Student: The target is an addiction module toxin from the Patescibacteria group, possibly a single domain of it. Its site spans helices, strands and loops, and mixes aromatic, aliphatic and charged side chains.

The target sequence is: MYSIIRTKAFERSYKRLKQSGMKEQVIDSLKNVIDTLASGKTLASNHRDHKLTGYFSEYRECHVRPNLLLVYQIDHGNLILILVDIGSHPYLFG

The starting binder is a 125-residue nanobody: QVQLVETGGGLVQTGGSLRLSCKASGRTDEILFVGWFRQAPGKERDFVAKILVDVGITTYADSVKGRFTISRDNASNMVYLLMNNLKPEDTAVYYCAAKLRPGYSLDRAETWDYWGQGTQVTVSS

A model of the two together, with the target as the first chain:
Amino acid sequence: MYSIIRTKAFERSYKRLKQSGMKEQVIDSLKNVIDTLASGKTLASNHRDHKLTGYFSEYRECHVRPNLLLVYQIDHGNLILILVDIGSHPYLFG
Amino acid sequence: QVQLVETGGGLVQTGGSLRLSCKASGRTDEILFVGWFRQAPGKERDFVAKILVDVGITTYADSVKGRFTISRDNASNMVYLLMNNLKPEDTAVYYCAAKLRPGYSLDRAETWDYWGQGTQVTVSS
């Protein structure tokens, strides 16, 4: 439905997480979150999806796992999902 | 390590235009955002604009929307700030900044990782 664009930051962070032993259940959770967002649907409440504040307000974060966050943007007008970065809260926002 | 160098500042009359350039060098492949801030005498560094460098999505402070355009040339690691319809209140030192990770409040100068030395823009009446 939506075209998916990955930043270089997202690609590097994802590769690092996989190389450090990210479990298959976590990978599946991430895929489900991405597929849900790319279909234009809202995430279930357990993902704690919300807008970031300030001039970062067009970006959102959600929890793939309690300690693993996805930072993303959706451009509904152009049907684009942008995967900005992924990681722990300290890594992303520290 | 990232180094940023601004050029293109100067003196311009009200209603005029100026284009600032920011050249990035070093570990430029790790830059997520490039932004422009400005600091007038006696004031804090204020957010002007930012660009998500891989995608080209831009964000502007309300005070410059419609007058300023941030853009990037990926091949040259250059980011530009085209400033049109300049006003005396745009007078400031303009700084280029880089951010390697997402962050809270990217409108706040203290959240950015690397800074240029700044270039003076003076808008005369």

Tutor: All structures and binding outcomes here are computed predictions, not measurements. Numbering runs sequentially along each chain, without an antibody scheme. Each mutant is compared with the baseline, the best design so far.

Student: Is binding preserved in the L32R + K50W + T59S mutant?

Tutor: No, predicted binding is greatly reduced. In the baseline, binder Leu32 in CDR1 rests against target Thr7 and Val84. In CDR2, Lys50 forms a salt bridge and Thr59 a hydrogen bond with target Glu58. The mutant has no reliable pose, but losing that bridge and putting a charge beside valine may both hurt.

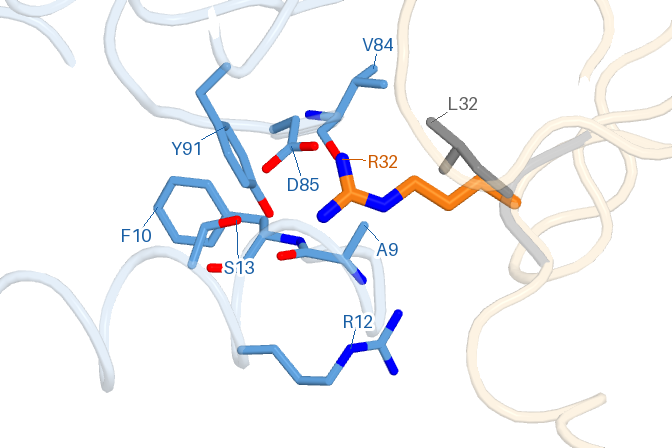
Binder L32R near target Arg12, Val84 and Asp85, with the old side chain gray, the new one orange and target residues blue. These views use one predicted model apiece and draw its polar contacts as dashes; the text goes by what most predictions agree on, which may be fewer bonds.

Student: How does L32D + F33L + D107Y affect the thermodynamic favourability of binding?

Tutor: It is predicted to fall sharply. Binder Phe33 in CDR1 normally meets target Phe56 and Tyr59, and Asp107 in CDR3 meets target Tyr55. The new contacts are uncertain, though removing a ring and charging its neighbour plausibly spoils CDR1's hydrophobic surface.

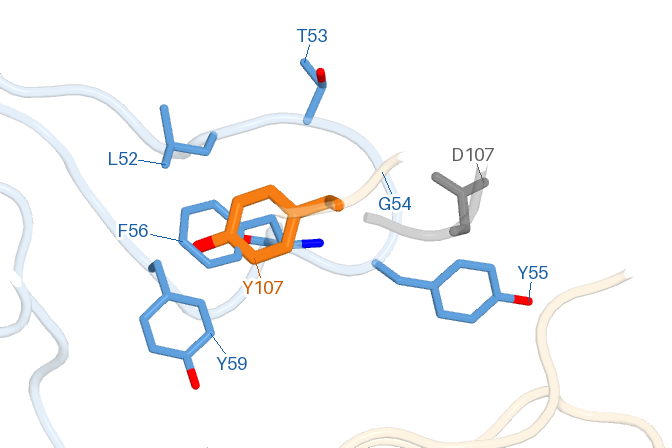
Binder D107Y with target Thr53, Tyr55 and Phe56.

Student: Is F33Q + V55M + R101M deleterious to binding?

Tutor: Yes, severely so in the prediction. Besides removing the Phe33 ring, it changes binder Val55, which touches target Ile82, and binder Arg101, which hydrogen-bonds to the backbone of target Tyr91. Methionine's side chain cannot donate that bond, but without a dependable pose the cause stays open.

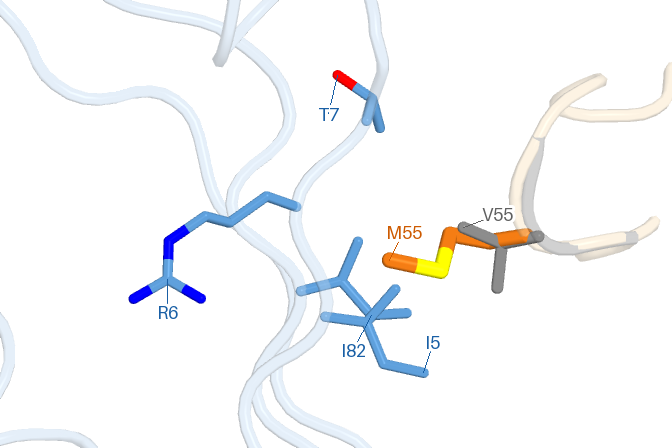
Binder V55M with target Ile5, Thr7 and Ile82.

Student: Does binding survive F33M + R101Q + L106T?

Tutor: It is predicted to be much weaker. Binder Phe33 and the CDR3 residue Leu106 both lie against target Phe56 in the baseline. The replacements cannot be placed confidently; flexible methionine and small, polar threonine may cover that aromatic patch poorly.

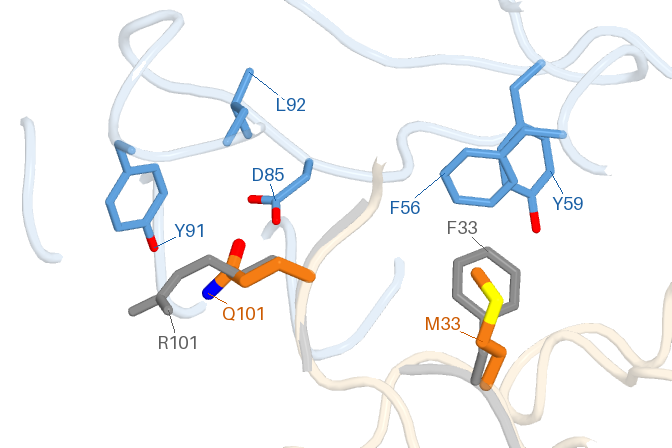
Binder R101Q and F33M with target Phe56, Tyr59 and Tyr91.

Student: What happens to the favourability of binding with L52M + P102Q + Y104M?

Tutor: It drops steeply in the model. Binder Leu52 originally contacts target Tyr59. In CDR3, Pro102 nestles against target Val71, Asp85 and Leu92, while binder Tyr104 touches target Phe93 and hydrogen-bonds to target His89. No trustworthy pose emerges, perhaps partly because glutamine lacks proline's compact, rigid ring.

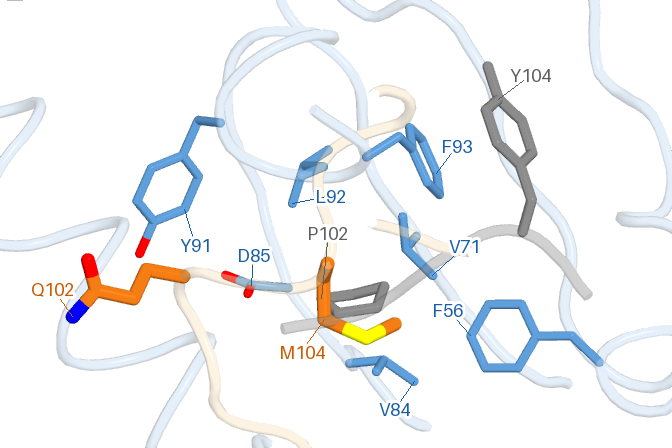
Binder Y104M and P102Q with target Val71, Leu92 and Phe93.

Student: Does D29R + G103S + S105Y harm binding?

Tutor: Yes, the predicted loss is large. Binder Asp29 has a backbone hydrogen bond with target Arg12. Binder Gly103 only grazes target Phe56, Leu92 and Phe93, as binder Ser105 does target Thr53. The new arrangement is unclear, but two arginines could repel, and larger side chains could crowd CDR3.

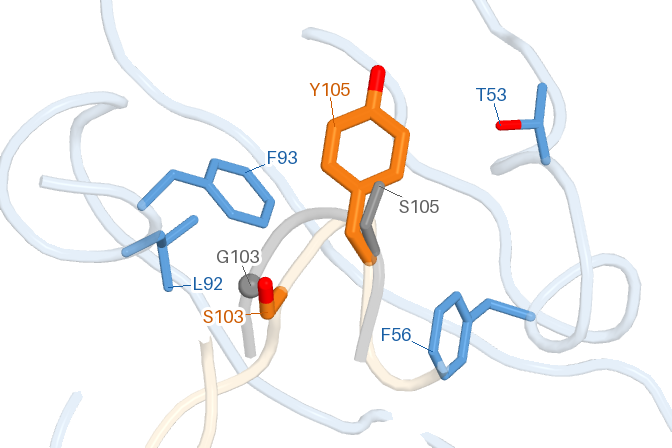
Binder G103S and S105Y with target Thr53, Phe56, Leu92 and Phe93.

Student: Is binding preserved with E30I + L52P + Y104H?

Tutor: No, it is expected to be far weaker. Binder Glu30 has little contact to lose, just brushing target Arg12. Proline may distort CDR2, and histidine may not reach target His89 and Phe93 as tyrosine does, though no reliable pose confirms either idea.

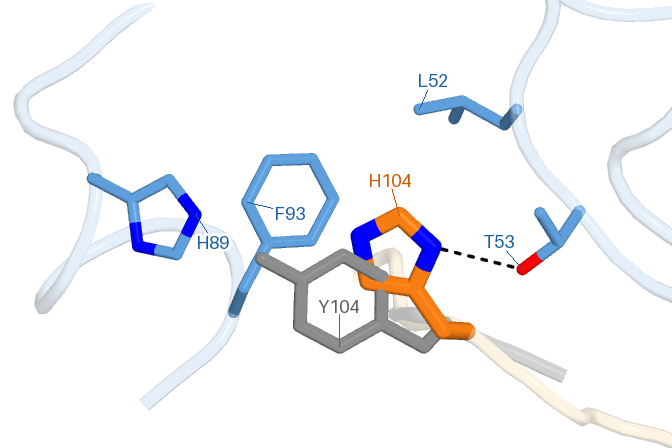
Binder Y104H with target His89 and Phe93.

Student: How does favourability respond to L52P + T59N + G103A?

Tutor: Computed favourability goes far down. Binder Thr59 ordinarily lies against target Tyr55 while bonding to target Glu58, and whether asparagine can do likewise is unresolved. Introducing proline and replacing glycine also restrict the backbone, which might disturb both CDR2 and CDR3.

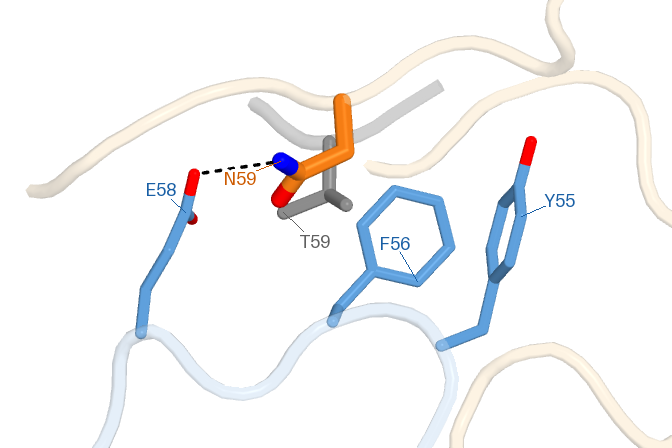
Binder T59N with target Tyr55, Phe56 and Glu58.

Student: Is E30M + F33Y + R101L deleterious?

Tutor: Yes, predicted binding is weaker. Tyrosine keeps a ring at binder position 33, which faces target Phe56 and Tyr59 in the baseline, but adds a hydroxyl to accommodate. Leucine cannot reproduce arginine's hydrogen bond to target Tyr91. Either could matter, and the mutant's placement is uncertain.

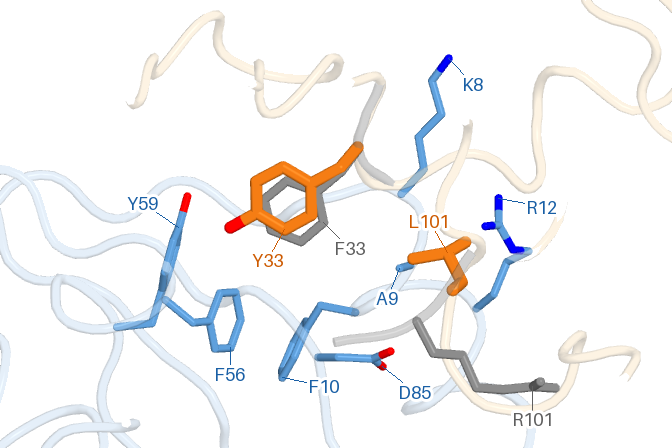
Binder R101L and F33Y with target Arg12, Phe56, Tyr59 and Asp85.

Student: Does D54E + R101L + Y104F preserve binding?

Tutor: No, modelled binding is much reduced. Binder Asp54 in CDR2 sits against target Thr7 and Lys8, making a salt bridge with the lysine and a hydrogen bond to its backbone. Glutamate keeps the charge but may be too long, while the other substitutions remove groups that bond to target Tyr91 and His89. No convincing pose shows what replaces them.

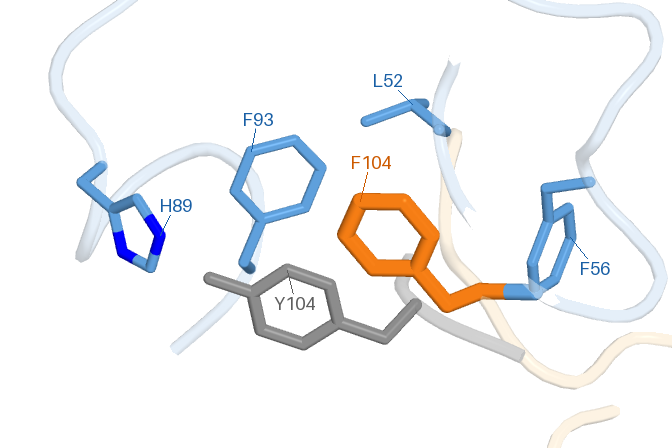
Binder Y104F with target Leu52, His89 and Phe93.

Student: How is favourability affected by D29S + I57A + Y104K?

Tutor: It is predicted to rise greatly, and this mutant becomes the baseline. Binder Ser29 keeps the backbone hydrogen bond with target Arg12. In CDR2, Ala57 gives up isoleucine's packing against target Gln73 and Ile82, just skimming the glutamine. Binder Lys104 still lies against target Phe93, but trades the bond to target His89 for a backbone hydrogen bond with target Thr53. Binder Gly103 also gains a backbone-to-backbone bond with target Leu92. A flexible lysine may let CDR3 settle better, although no substitution can be credited alone.

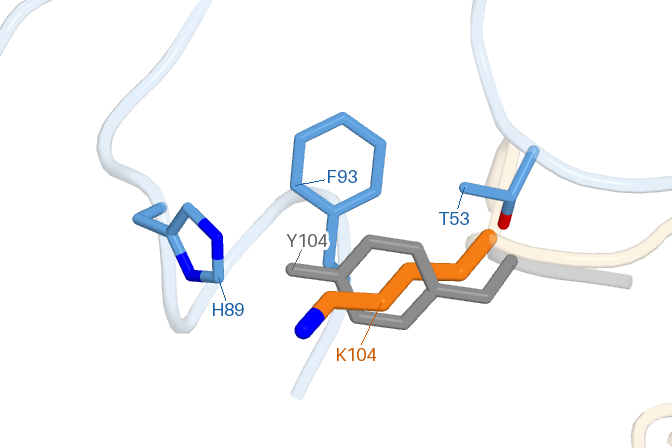
Binder Y104K with target Thr53, His89 and Phe93.

Student: Is S29N + D54S + A57P deleterious to that baseline?

Tutor: Yes, strongly, by prediction. Binder Asn29 retains the bond with target Arg12, and binder Pro57 gains contact with target Ile82. However, binder Ser54 scarcely reaches target Thr7 and Lys8, losing aspartate's hydrogen bond and salt bridge. Binder Lys104 also loses its bond with target Thr53. These losses probably outweigh the added packing.

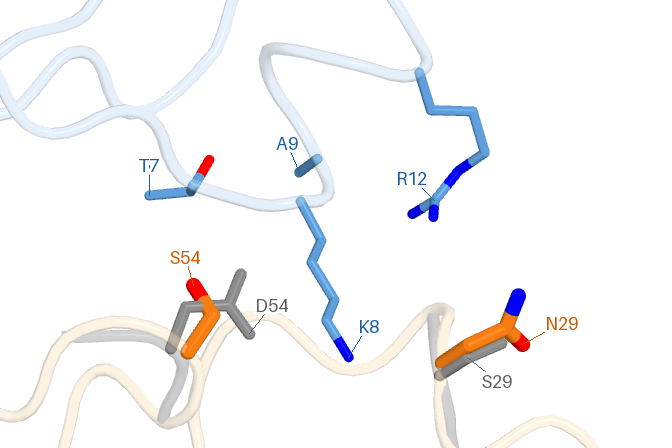
Binder D54S and S29N with target Thr7, Lys8 and Arg12.

Student: Is binding preserved in the S29D + L52I + K104R mutant?

Tutor: Preserved and improved, the prediction says, so it becomes the baseline. Binder Arg104 keeps contact with target Phe93 and, in place of the bond with target Thr53, touches target Leu52, forms a salt bridge with target Glu61 and hydrogen-bonds to target His89. Arginine's long stem and broad charged tip seem suited to this partly greasy, partly acidic spot.

Binder residue 52 shifts its packing from target Thr7 to Ile82, while the restored binder Asp29 only brushes target Arg12. Elsewhere, binder Lys50 bonds to target Gln73, binder Val55 meets target Thr7, and binder Pro102 gains a backbone bond with target Tyr59. The salt bridges to target Glu58 and Lys8 disappear, so the gain may reflect a wider readjustment.

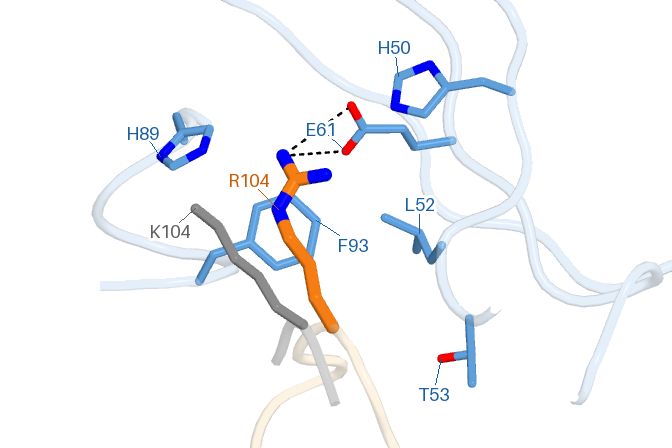
Binder K104R with target Leu52, Glu61, His89 and Phe93.

Student: What does E30A + L32T + L106Y do to favourability?

Tutor: It falls heavily in the prediction. In this baseline, binder Leu106 lies against target Phe56 and Tyr59, and binder Leu32 against target Thr7 and Val84. Tyrosine may be too bulky for the first spot and threonine too small for the second, but the new geometry is unreliable.

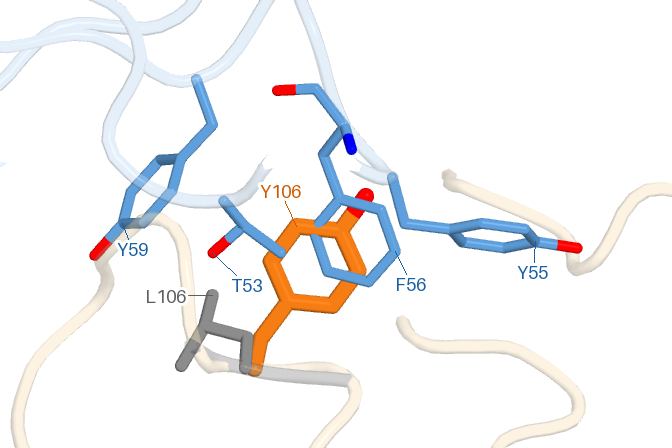
Binder L106Y with target Thr53, Phe56 and Tyr59.

Student: Is D54E + R104F + S105P deleterious?

Tutor: Yes, computed binding is far poorer. Phenylalanine cannot keep binder Arg104's salt bridge to target Glu61. Proline may disrupt binder Ser105's backbone bond with target Thr53, and glutamate may fit poorly beside target Lys8. With no credible pose, these remain inferences.

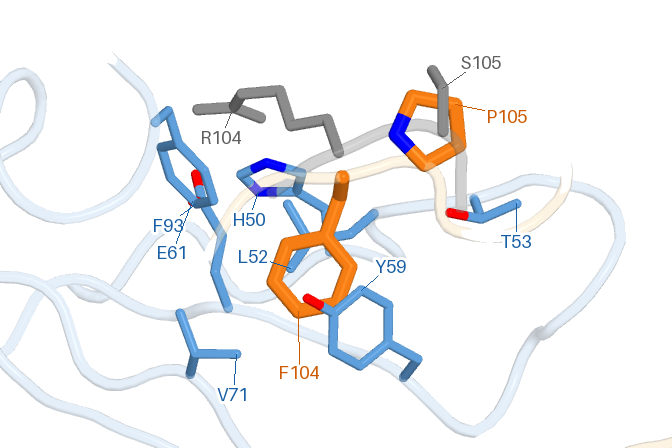
Binder R104F and S105P with target Thr53, Glu61 and Phe93.

Student: Is binding retained with F33L + R101Y + S105R?

Tutor: No, it is predicted to weaken greatly. Binder Phe33 now rests on target Tyr59 and Val84, and binder Arg101 on target Tyr91. The replacements' contacts are uncertain, but leucine offers less flat surface, and arginine at binder position 105 might crowd target Thr53.

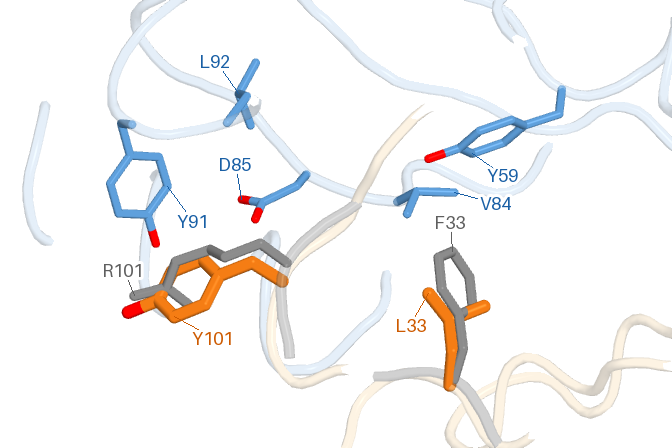
Binder R101Y and F33L with target Tyr59, Val84 and Tyr91.

Student: Which design is best overall?

Tutor: The one carrying L52I + I57A + Y104R relative to the start, with binder position 29 back to aspartate. Its predicted binding is far better than the starting nanobody's, with moderate confidence in the interface.

Its sequence is: QVQLVETGGGLVQTGGSLRLSCKASGRTDEILFVGWFRQAPGKERDFVAKIIVDVGATTYADSVKGRFTISRDNASNMVYLLMNNLKPEDTAVYYCAAKLRPGRSLDRAETWDYWGQGTQVTVSS

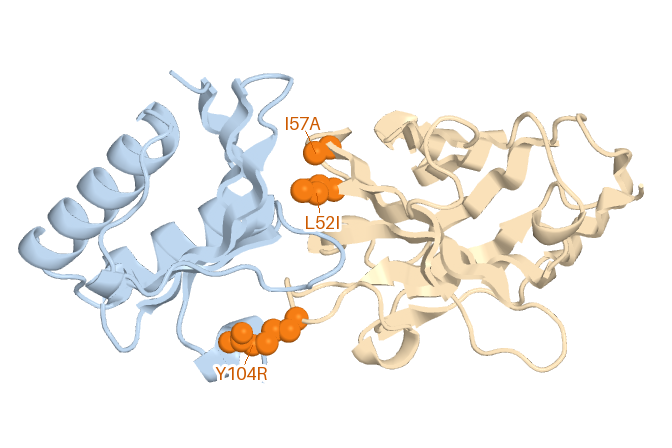
The whole final complex, with the target pale blue, the binder pale orange and side chains that differ from the start as orange spheres.

Student: What does this target want from a binder?

Tutor: The predictions favor a long, positive side chain at binder position 104, particularly arginine reaching target Glu61, His89 and Phe93, together with isoleucine at binder position 52 and small alanine at 57. They favor keeping binder Leu32, Phe33 and Leu106 as hydrophobic cover for target Val84, Tyr59 and Phe56, and binder Asp54 as a short hydrogen-bonding partner for target Lys8. In CDR3, compact Pro102, Gly103 and Ser105 provide backbone bonds with target Tyr59 and Thr53, while binder Arg101 covers target Tyr91.

They disfavor combinations that make binder position 32 polar, replace its Phe33, Asp54 or Arg101, add proline to the loops, or enlarge those compact CDR3 residues. Because every mutant changes several positions together, each single-position preference is an inference.